# A minibinder against a Lactobacillus RNase H type-1 domain protein

## The starting design

The starting design was a helical minibinder of 73 residues that rested its second and third helices against an RNase H type-1 domain-containing protein from Lactobacillus. Every structure and every verdict on binding here came from computation, and none was measured.

Target sequence: MIMNEVFEFNEKIAKMANGLTPNKAIVFTAGSYSDEKPDQVGWALVILHKPEEKPIPFSGIAKEQNKEGEKKTGHRNIFGEVYAAEKAFDWAKNNGIKTLYLYSMYKEIHGWLKENHDANYKMTQKFQRIGLDFQTNIHLLVGDNYKVISKSKYGKMAKDLAQKIEE

Starting binder sequence: SERIDREIERLIALANRLLADPAADIVMRYDLDGIREVLKELRDGPVPDAERRDMLSRIIPVLARIIREIRRQ

The two are predicted to dock like this:
Amino acid sequence: MIMNEVFEFNEKIAKMANGLTPNKAIVFTAGSYSDEKPDQVGWALVILHKPEEKPIPFSGIAKEQNKEGEKKTGHRNIFGEVYAAEKAFDWAKNNGIKTLYLYSMYKEIHGWLKENHDANYKMTQKFQRIGLDFQTNIHLLVGDNYKVISKSKYGKMAKDLAQKIEE
Amino acid sequence: SERIDREIERLIALANRLLADPAADIVMRYDLDGIREVLKELRDGPVPDAERRDMLSRIIPVLARIIREIRRQ
């Protein structure tokens, strides 16, 4: 029963959040894309940083700009997730984080950052370099149960934020 | 069992009332929606009564915490 796994995951996250120290954080990321607005990608992150504090949301629109001689990428949903993850890395660096737990609905992020999988596009190759460099100074843990993450409390919140801002 | 079925329905009704409470903030609402989905799977799915009782014993304390949080507001 997938919803039992989701309930247990949510309780695990709540327990982790209650044990956070000032140098640790949990982040859920999401990207959103709509055929009705093909030049825009919504992104969001939801940050758990201190016990007893409300989650910190960030969201926005990322516009994909064609470079001279290039067409739009075929991976707009990926672009939103990658962009949100980069924003999470920047936030962590700016807030003295030494351990970051990253939960993404896009399984390739785990593959690129933890399994040394090849990134096949200029954008994802750049992301992989950024993420590997980030890990030289910050302990990064990346969740890999993306189906459970996407149905989780904070995963749904991040996804709804990414979808709402793109509207 | 009939007793477990009644308990599940009671808890779904409670979750619906809490979702309607204006003091339930956005985080509580995501929690309540998730709990309601679990309760519906326990009601509608082929879940043995022993597993139903175990899950209810885990869900009830979470609902109690949400109620206390609402009352603090």

The binder's helix 2 spanned both ends of the target chain. Its Val27 lay against the target's Pro55, while Tyr30 and Asp31 met Lys153, Lys156, Met157 and Asp160 on a helix near the target's C-terminus. Further along, the binder's Val38 and Glu41 reached the target's Met3, with Glu41 also touching Met1.

From helix 3, Met55, Arg58, Ile59 and Val62 gathered around the target's Phe7, and Arg58 and Arg65 formed salt bridges with the target's Glu8 and Glu11. Each mutant below carried one or two replacements in the binder and was compared with the parent, meaning the best design up to that point.

## Val27 to Trp and Val62 to His

Val27, in helix 2, rested on the target's Pro55, and Val62, in helix 3, on its Phe7. With both replaced, the mutant was a much poorer predicted binder and could not be placed reliably on the target. Tryptophan may have been too bulky, or histidine too polar beside the phenyl ring, but the pair could not be told apart. The parent was kept.

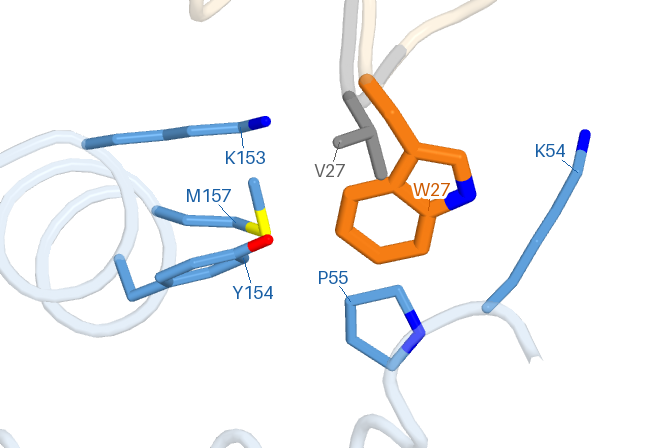
Val27 to Trp near the target's Pro55, Lys153 and Tyr154, with the old side chain in gray, the new one in orange and target residues in blue. The close-ups each come from a single predicted structure, whose polar contacts are dashed; the discussion ignores those that don't recur across predictions.

## Val38 to Ala

This replacement shortened a helix 2 side chain that lay against the target's Met3. The mutant was about as good a predicted binder as the parent and was not adopted. Alanine still reached Met3, suggesting that valine's extra methyl groups were dispensable. Elsewhere, the binder's Arg65 lost its salt bridge to Glu11 without evident cost.

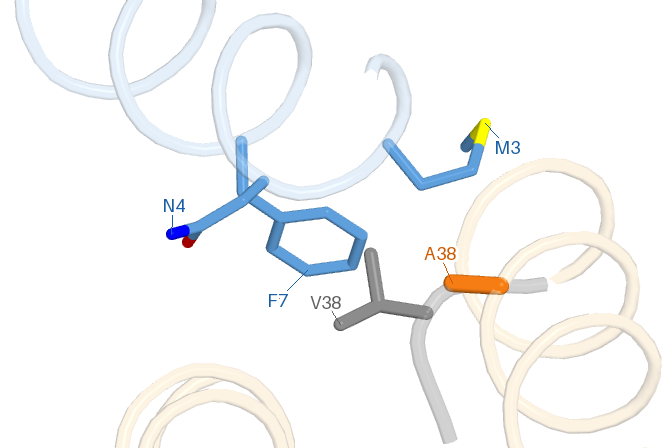
Val38 to Ala beside the target's Met3, Asn4 and Phe7.

## Leu42 to Met and Met55 to Asp

Leu42 of helix 2 only grazed the target's Met1, whereas Met55 of helix 3 sat against Asn4 and Phe7. A far poorer predicted binder resulted, with no dependable pose, and the parent stayed. Aspartate was the likelier cause, since burying a carboxylate beside an aromatic ring costs it its water, although neither replacement was tested alone.

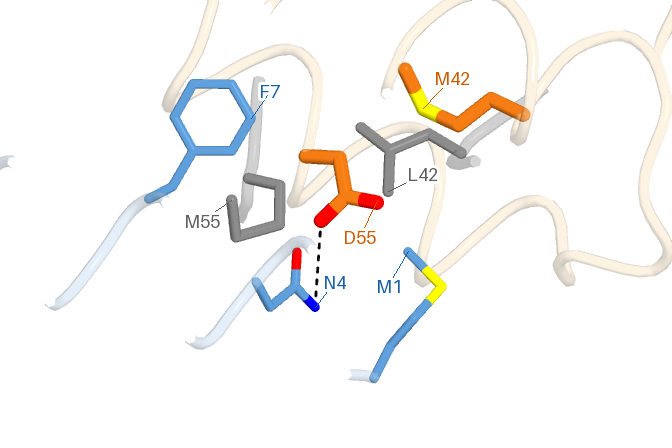
Leu42 to Met and Met55 to Asp with the target's Met1, Asn4 and Phe7.

## Val38 to Ala and Gly45 to Asn

Alanine again replaced the valine that touched the target's Met3, now together with a replacement at Gly45, a loop residue with no steady target contact. This mutant was a better predicted binder and became the parent.

Ala38 touched Phe7 as well as Met3, while Asn45 stayed clear of the target. The binder's Ile35 gained contact with Phe7, its Met55 with Met3, and its Glu37 formed a salt bridge with Lys151, although Val62 left Phe7. Because alanine alone had been neutral, the loop replacement presumably contributed, by itself or in combination, perhaps by adjusting how the helices sat.

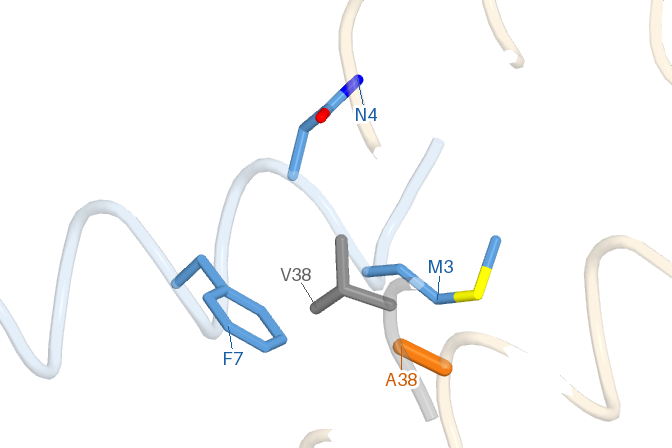
Val38 to Ala with the target's Met3, Asn4 and Phe7.

## Tyr30 to Met

Tyr30 of helix 2 lay across the target's Lys153, Lys156 and Met157, and both touched and hydrogen-bonded to Asp160. Methionine made the mutant a much poorer predicted binder, with no trustworthy placement, so it was dropped. Tyrosine offers a flat ring for lysine and methionine chains to lie against, plus a hydroxyl that suits a carboxylate. Hydrophobic character alone apparently could not stand in for that combination.

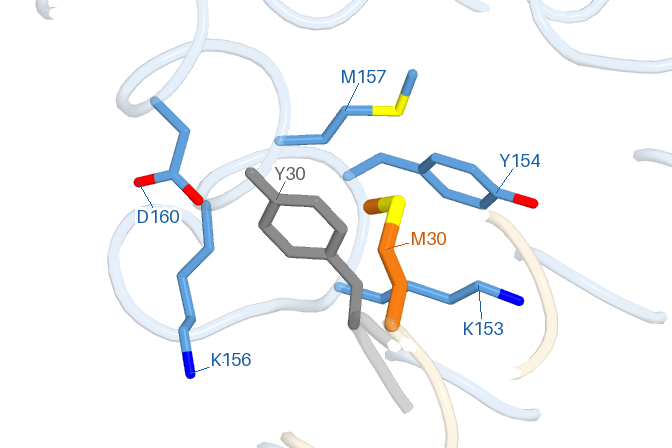
Tyr30 to Met among the target's Lys153, Lys156, Met157 and Asp160.

## Asp33 to Val

Asp33, also in helix 2, only brushed the target's Lys156. The mutant was neither a better nor a poorer predicted binder to any clear degree, and the parent stood. Valine brushed Lys156 just as lightly. An acid near a lysine can look important, but this one seemed too peripheral for its charge to matter much.

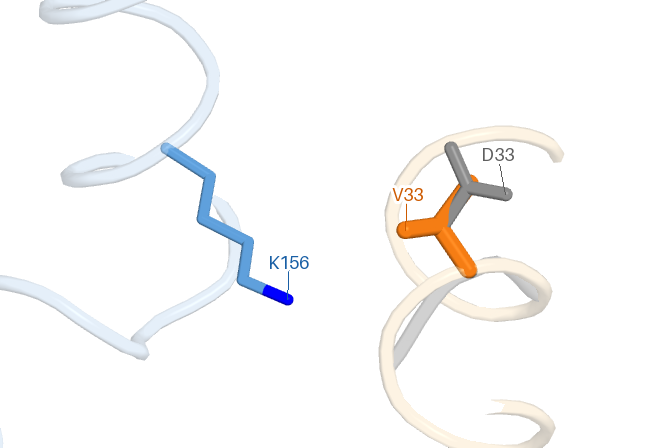
Asp33 to Val near the target's Lys156.

## Ala38 to Glu

In the parent, Ala38 nestled against the target's Met3 and Phe7. Glutamate there gave a far poorer predicted binder that lacked a reliable pose and was discarded. The position had accepted valine and alanine, both small and nonpolar, so a longer, charged side chain probably found neither room nor a polar partner.

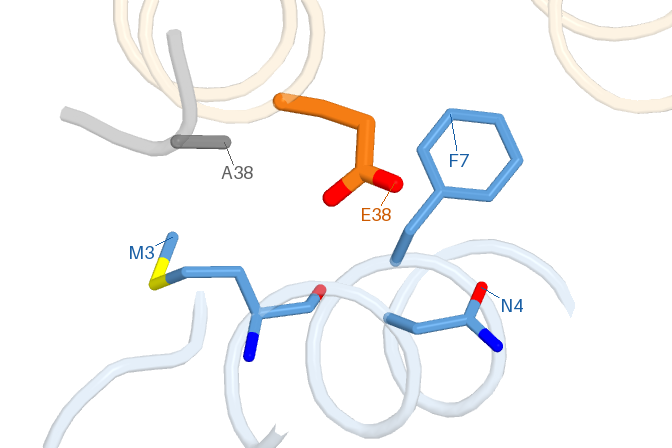
Ala38 to Glu facing the target's Met3, Asn4 and Phe7.

## Tyr30 to Asn and Asp31 to Ser

Tyr30 covered the target's Lys153, Lys156, Met157 and Asp160, and its neighbour Asp31 formed a salt bridge with Lys153. The double mutant was a much poorer predicted binder and was not kept. No convincing pose emerged. Asparagine lacks the ring and reach of tyrosine, and serine lacks aspartate's charge. Given the methionine result, losing Tyr30 may have been enough, which left the value of Asp31 unresolved.

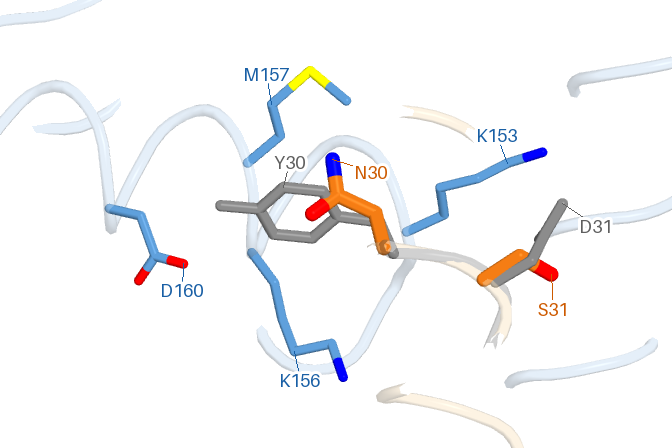
Tyr30 to Asn and Asp31 to Ser, laid onto the parent's pose, with the target's Lys153, Lys156, Met157 and Asp160.

## Glu41 to Arg and Leu42 to Thr

Toward the end of helix 2, Glu41 now made only slight contact with the target's Met3, and Leu42 rested on Met1. Replacing both produced a far poorer predicted binder with no settled placement, and the parent remained. Either the reversed charge or the loss of leucine's nonpolar surface could have been responsible.

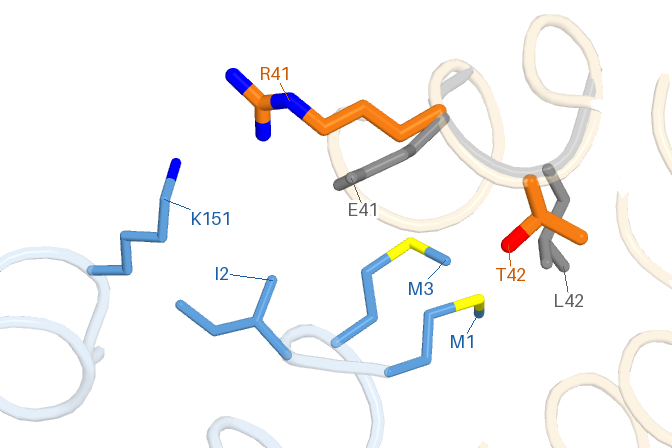
Glu41 to Arg and Leu42 to Thr, laid onto the parent's pose, near the target's Met1, Ile2, Met3 and Lys151.

## Glu41 to Arg

Here Glu41, with its light touch on the target's Met3, was replaced alone. This too was a much poorer predicted binder, without a reliable pose, and was set aside. Arginine was therefore sufficient to do the damage, and the effect of Thr42 remained unknown. So slight a contact did not explain the loss, though a long, positive side chain may have been unwelcome near the target's N-terminus and Lys151.

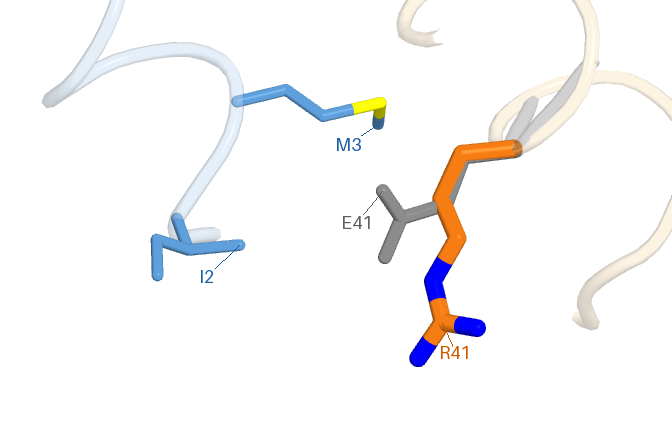
Glu41 to Arg, laid onto the parent's pose, beside the target's Ile2 and Met3.

## Ile35 to Lys and Glu41 to Gln

Ile35 of helix 2 leaned on the target's Phe7, while Glu41 skimmed Met3. Together the replacements made a far poorer predicted binder, which found no dependable position and was rejected. Lysine would have brought a charge into the nonpolar cluster around Phe7, a plausible cause, but this mutant could not separate its effect from glutamine's.

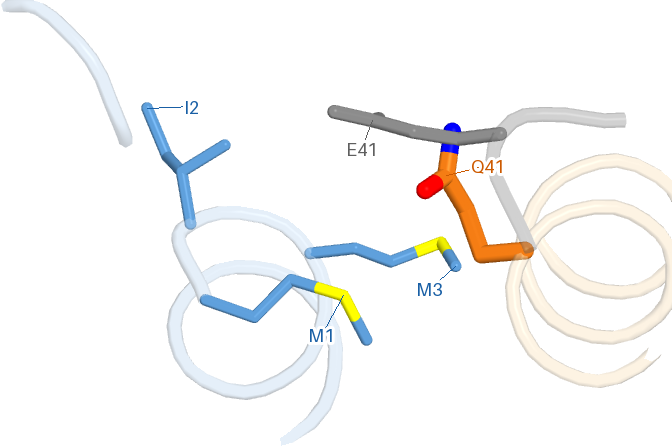
Glu41 to Gln near the target's Met1, Ile2 and Met3.

## Met55 to Gln

Met55 of helix 3 lay against the target's Met3, Asn4 and Phe7. With glutamine in its place, the design was a much poorer predicted binder, had no credible pose and went no further. The two side chains are similar in length, so the polar amide was the likely problem. That agreed with the earlier suspicion about aspartate here.

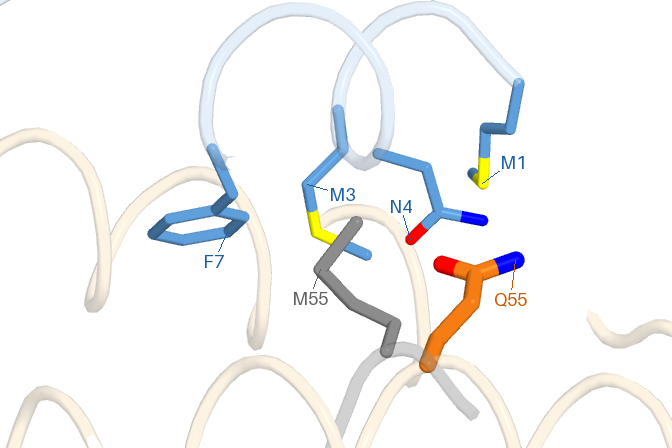
Met55 to Gln with the target's Met1, Met3, Asn4 and Phe7.

## Gly34 to Val

Gly34, in the middle of helix 2, scarcely reached the target's Phe7 and Lys156. The valine mutant was a better predicted binder and took over as the parent. Val34 made firm contact with both residues. It probably filled a hollow that glycine had left between the target's two helices, and replacing a flexible glycine may also have steadied the binder's helix.

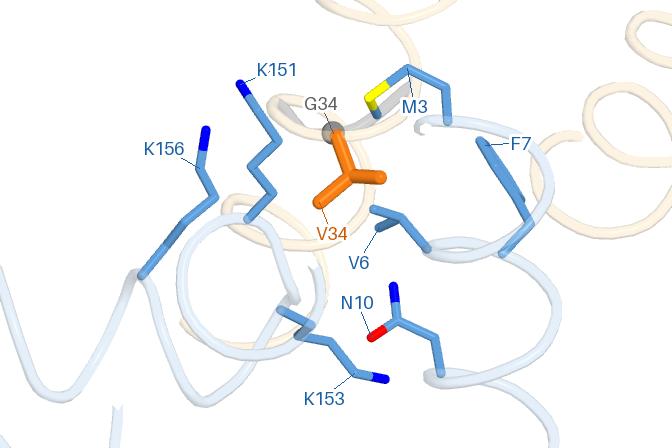
Gly34 to Val among the target's Met3, Val6, Phe7, Lys153 and Lys156.

## Glu41 to Gln

In this parent, Glu41 hovered at the edge of the target's Met1, Ile2 and Met3. Glutamine alone yielded a better predicted binder, and the replacement was carried forward. Gln41 settled against Met3. A neutral amide of the same size as glutamate may lie more easily on a methionine, while avoiding arginine's length and charge. The result also pointed toward Lys35 as the trouble in the earlier pair, although that parent had lacked Val34.

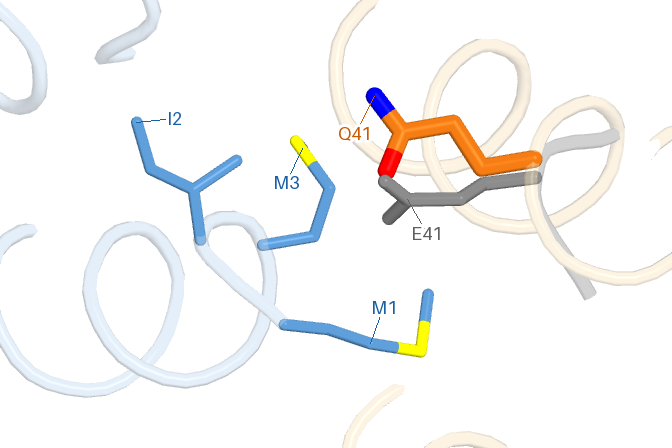
Glu41 to Gln alongside the target's Met1, Ile2 and Met3.

## Val27 to Tyr

Val27 of helix 2 now touched the target's Pro55 and Lys153. Tyrosine made for a far poorer predicted binder, and valine was retained.

Tyr27 reached the target's Lys54, Pro55, Tyr154 and Met157 and hydrogen-bonded to the backbone of Pro55, and the binder's Glu51 gained contact with Met1. However, Tyr30 lost the target's Lys153 and Val34 lost Lys156. The large ring may have levered helix 2 away from contacts that mattered more than the new ones, as tryptophan might also have done.

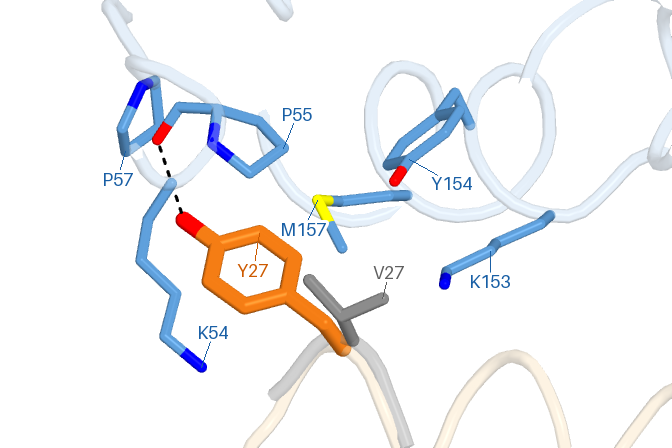
Val27 to Tyr near the target's Lys54, Pro55, Tyr154 and Met157.

## Met55 to Leu

Met55 by now touched the target's Met1, Met3, Asn4 and Phe7. The leucine mutant was a better predicted binder and became the parent. Leu55 touched the same residues, so the contacts alone did not explain the gain. Leucine keeps the nonpolar character that aspartate and glutamine lacked, and being less flexible than methionine, it may give up less freedom on binding.

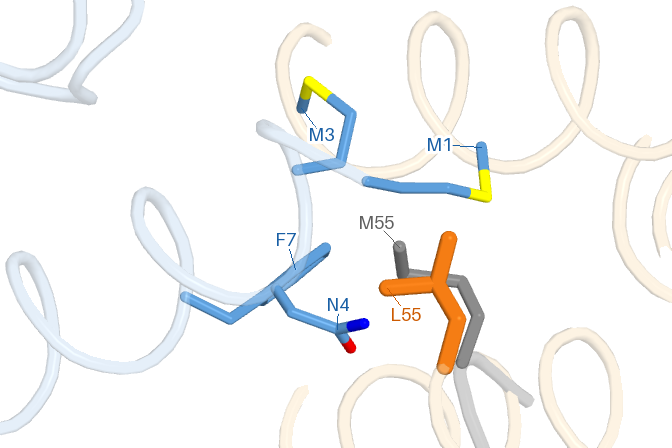
Met55 to Leu against the target's Met1, Met3, Asn4 and Phe7.

## Val34 to Met

Val34 sat between the target's Phe7 and Lys156. Lengthening it to methionine gave a much poorer predicted binder, and the parent was kept. Met34 contacted Val6, Ser152 and Lys153 instead, while the binder's Glu37 lost its contact with Met3 and its salt bridges to Lys151 and Lys156. The hollow that glycine underfilled was apparently too small for methionine, which disturbed its surroundings.

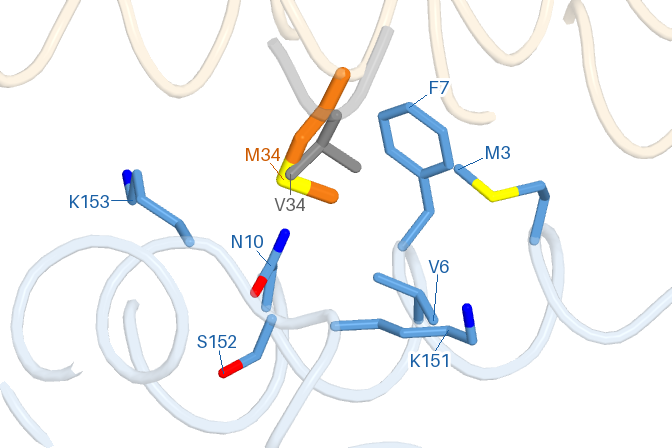
Val34 to Met among the target's Val6, Phe7, Ser152 and Lys153.

## The best design

The best design combined Gly34 to Val, Val38 to Ala, Glu41 to Gln, Gly45 to Asn and Met55 to Leu. It was a far better predicted binder than the starting design, and its interface was modelled with confidence.

Final binder sequence: SERIDREIERLIALANRLLADPAADIVMRYDLDVIREALKQLRDNPVPDAERRDLLSRIIPVLARIIREIRRQ

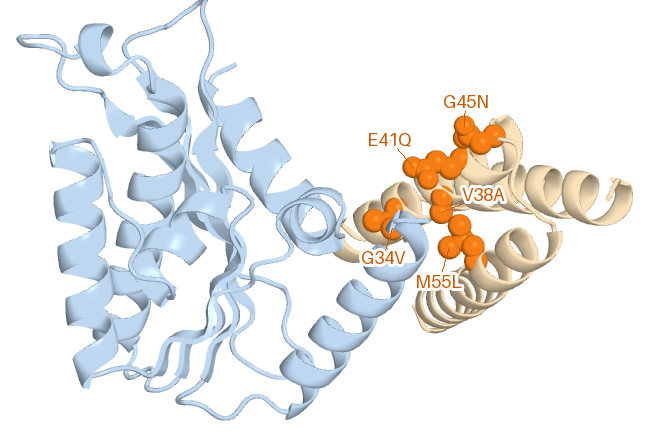
The whole final complex, with the target in pale blue, the binder in pale orange and the side chains that differ from the start as orange spheres.

## What this target wants from a binder

The predictions favored a close-fitting nonpolar surface around the target's Met3 and Phe7. On the binder, that meant valine at 34 rather than glycine or methionine, a small residue such as alanine at 38, and leucine at 55, with Ile35, Ile59 and Val62 completing the cluster. Neutral glutamine was preferred at 41. Asn45 accompanied a gain without touching the target steadily.

Against the target's C-terminal helix, the predictions favored keeping Tyr30, with its ring and its hydrogen bond to Asp160, and a compact valine at 27. Salt bridges bordered the interface, joining the binder's Asp31 to Lys153, Glu37 to Lys151 and Lys156, Arg58 to Glu8 and Arg65 to Glu11, although none was tested by a single replacement. Position 33 tolerated the loss of its charge.

The predictions disfavored charged or polar side chains within the nonpolar cluster, arginine at 41, removal of Tyr30, and extra bulk at 27 or 34, even when the larger residue made new contacts of its own.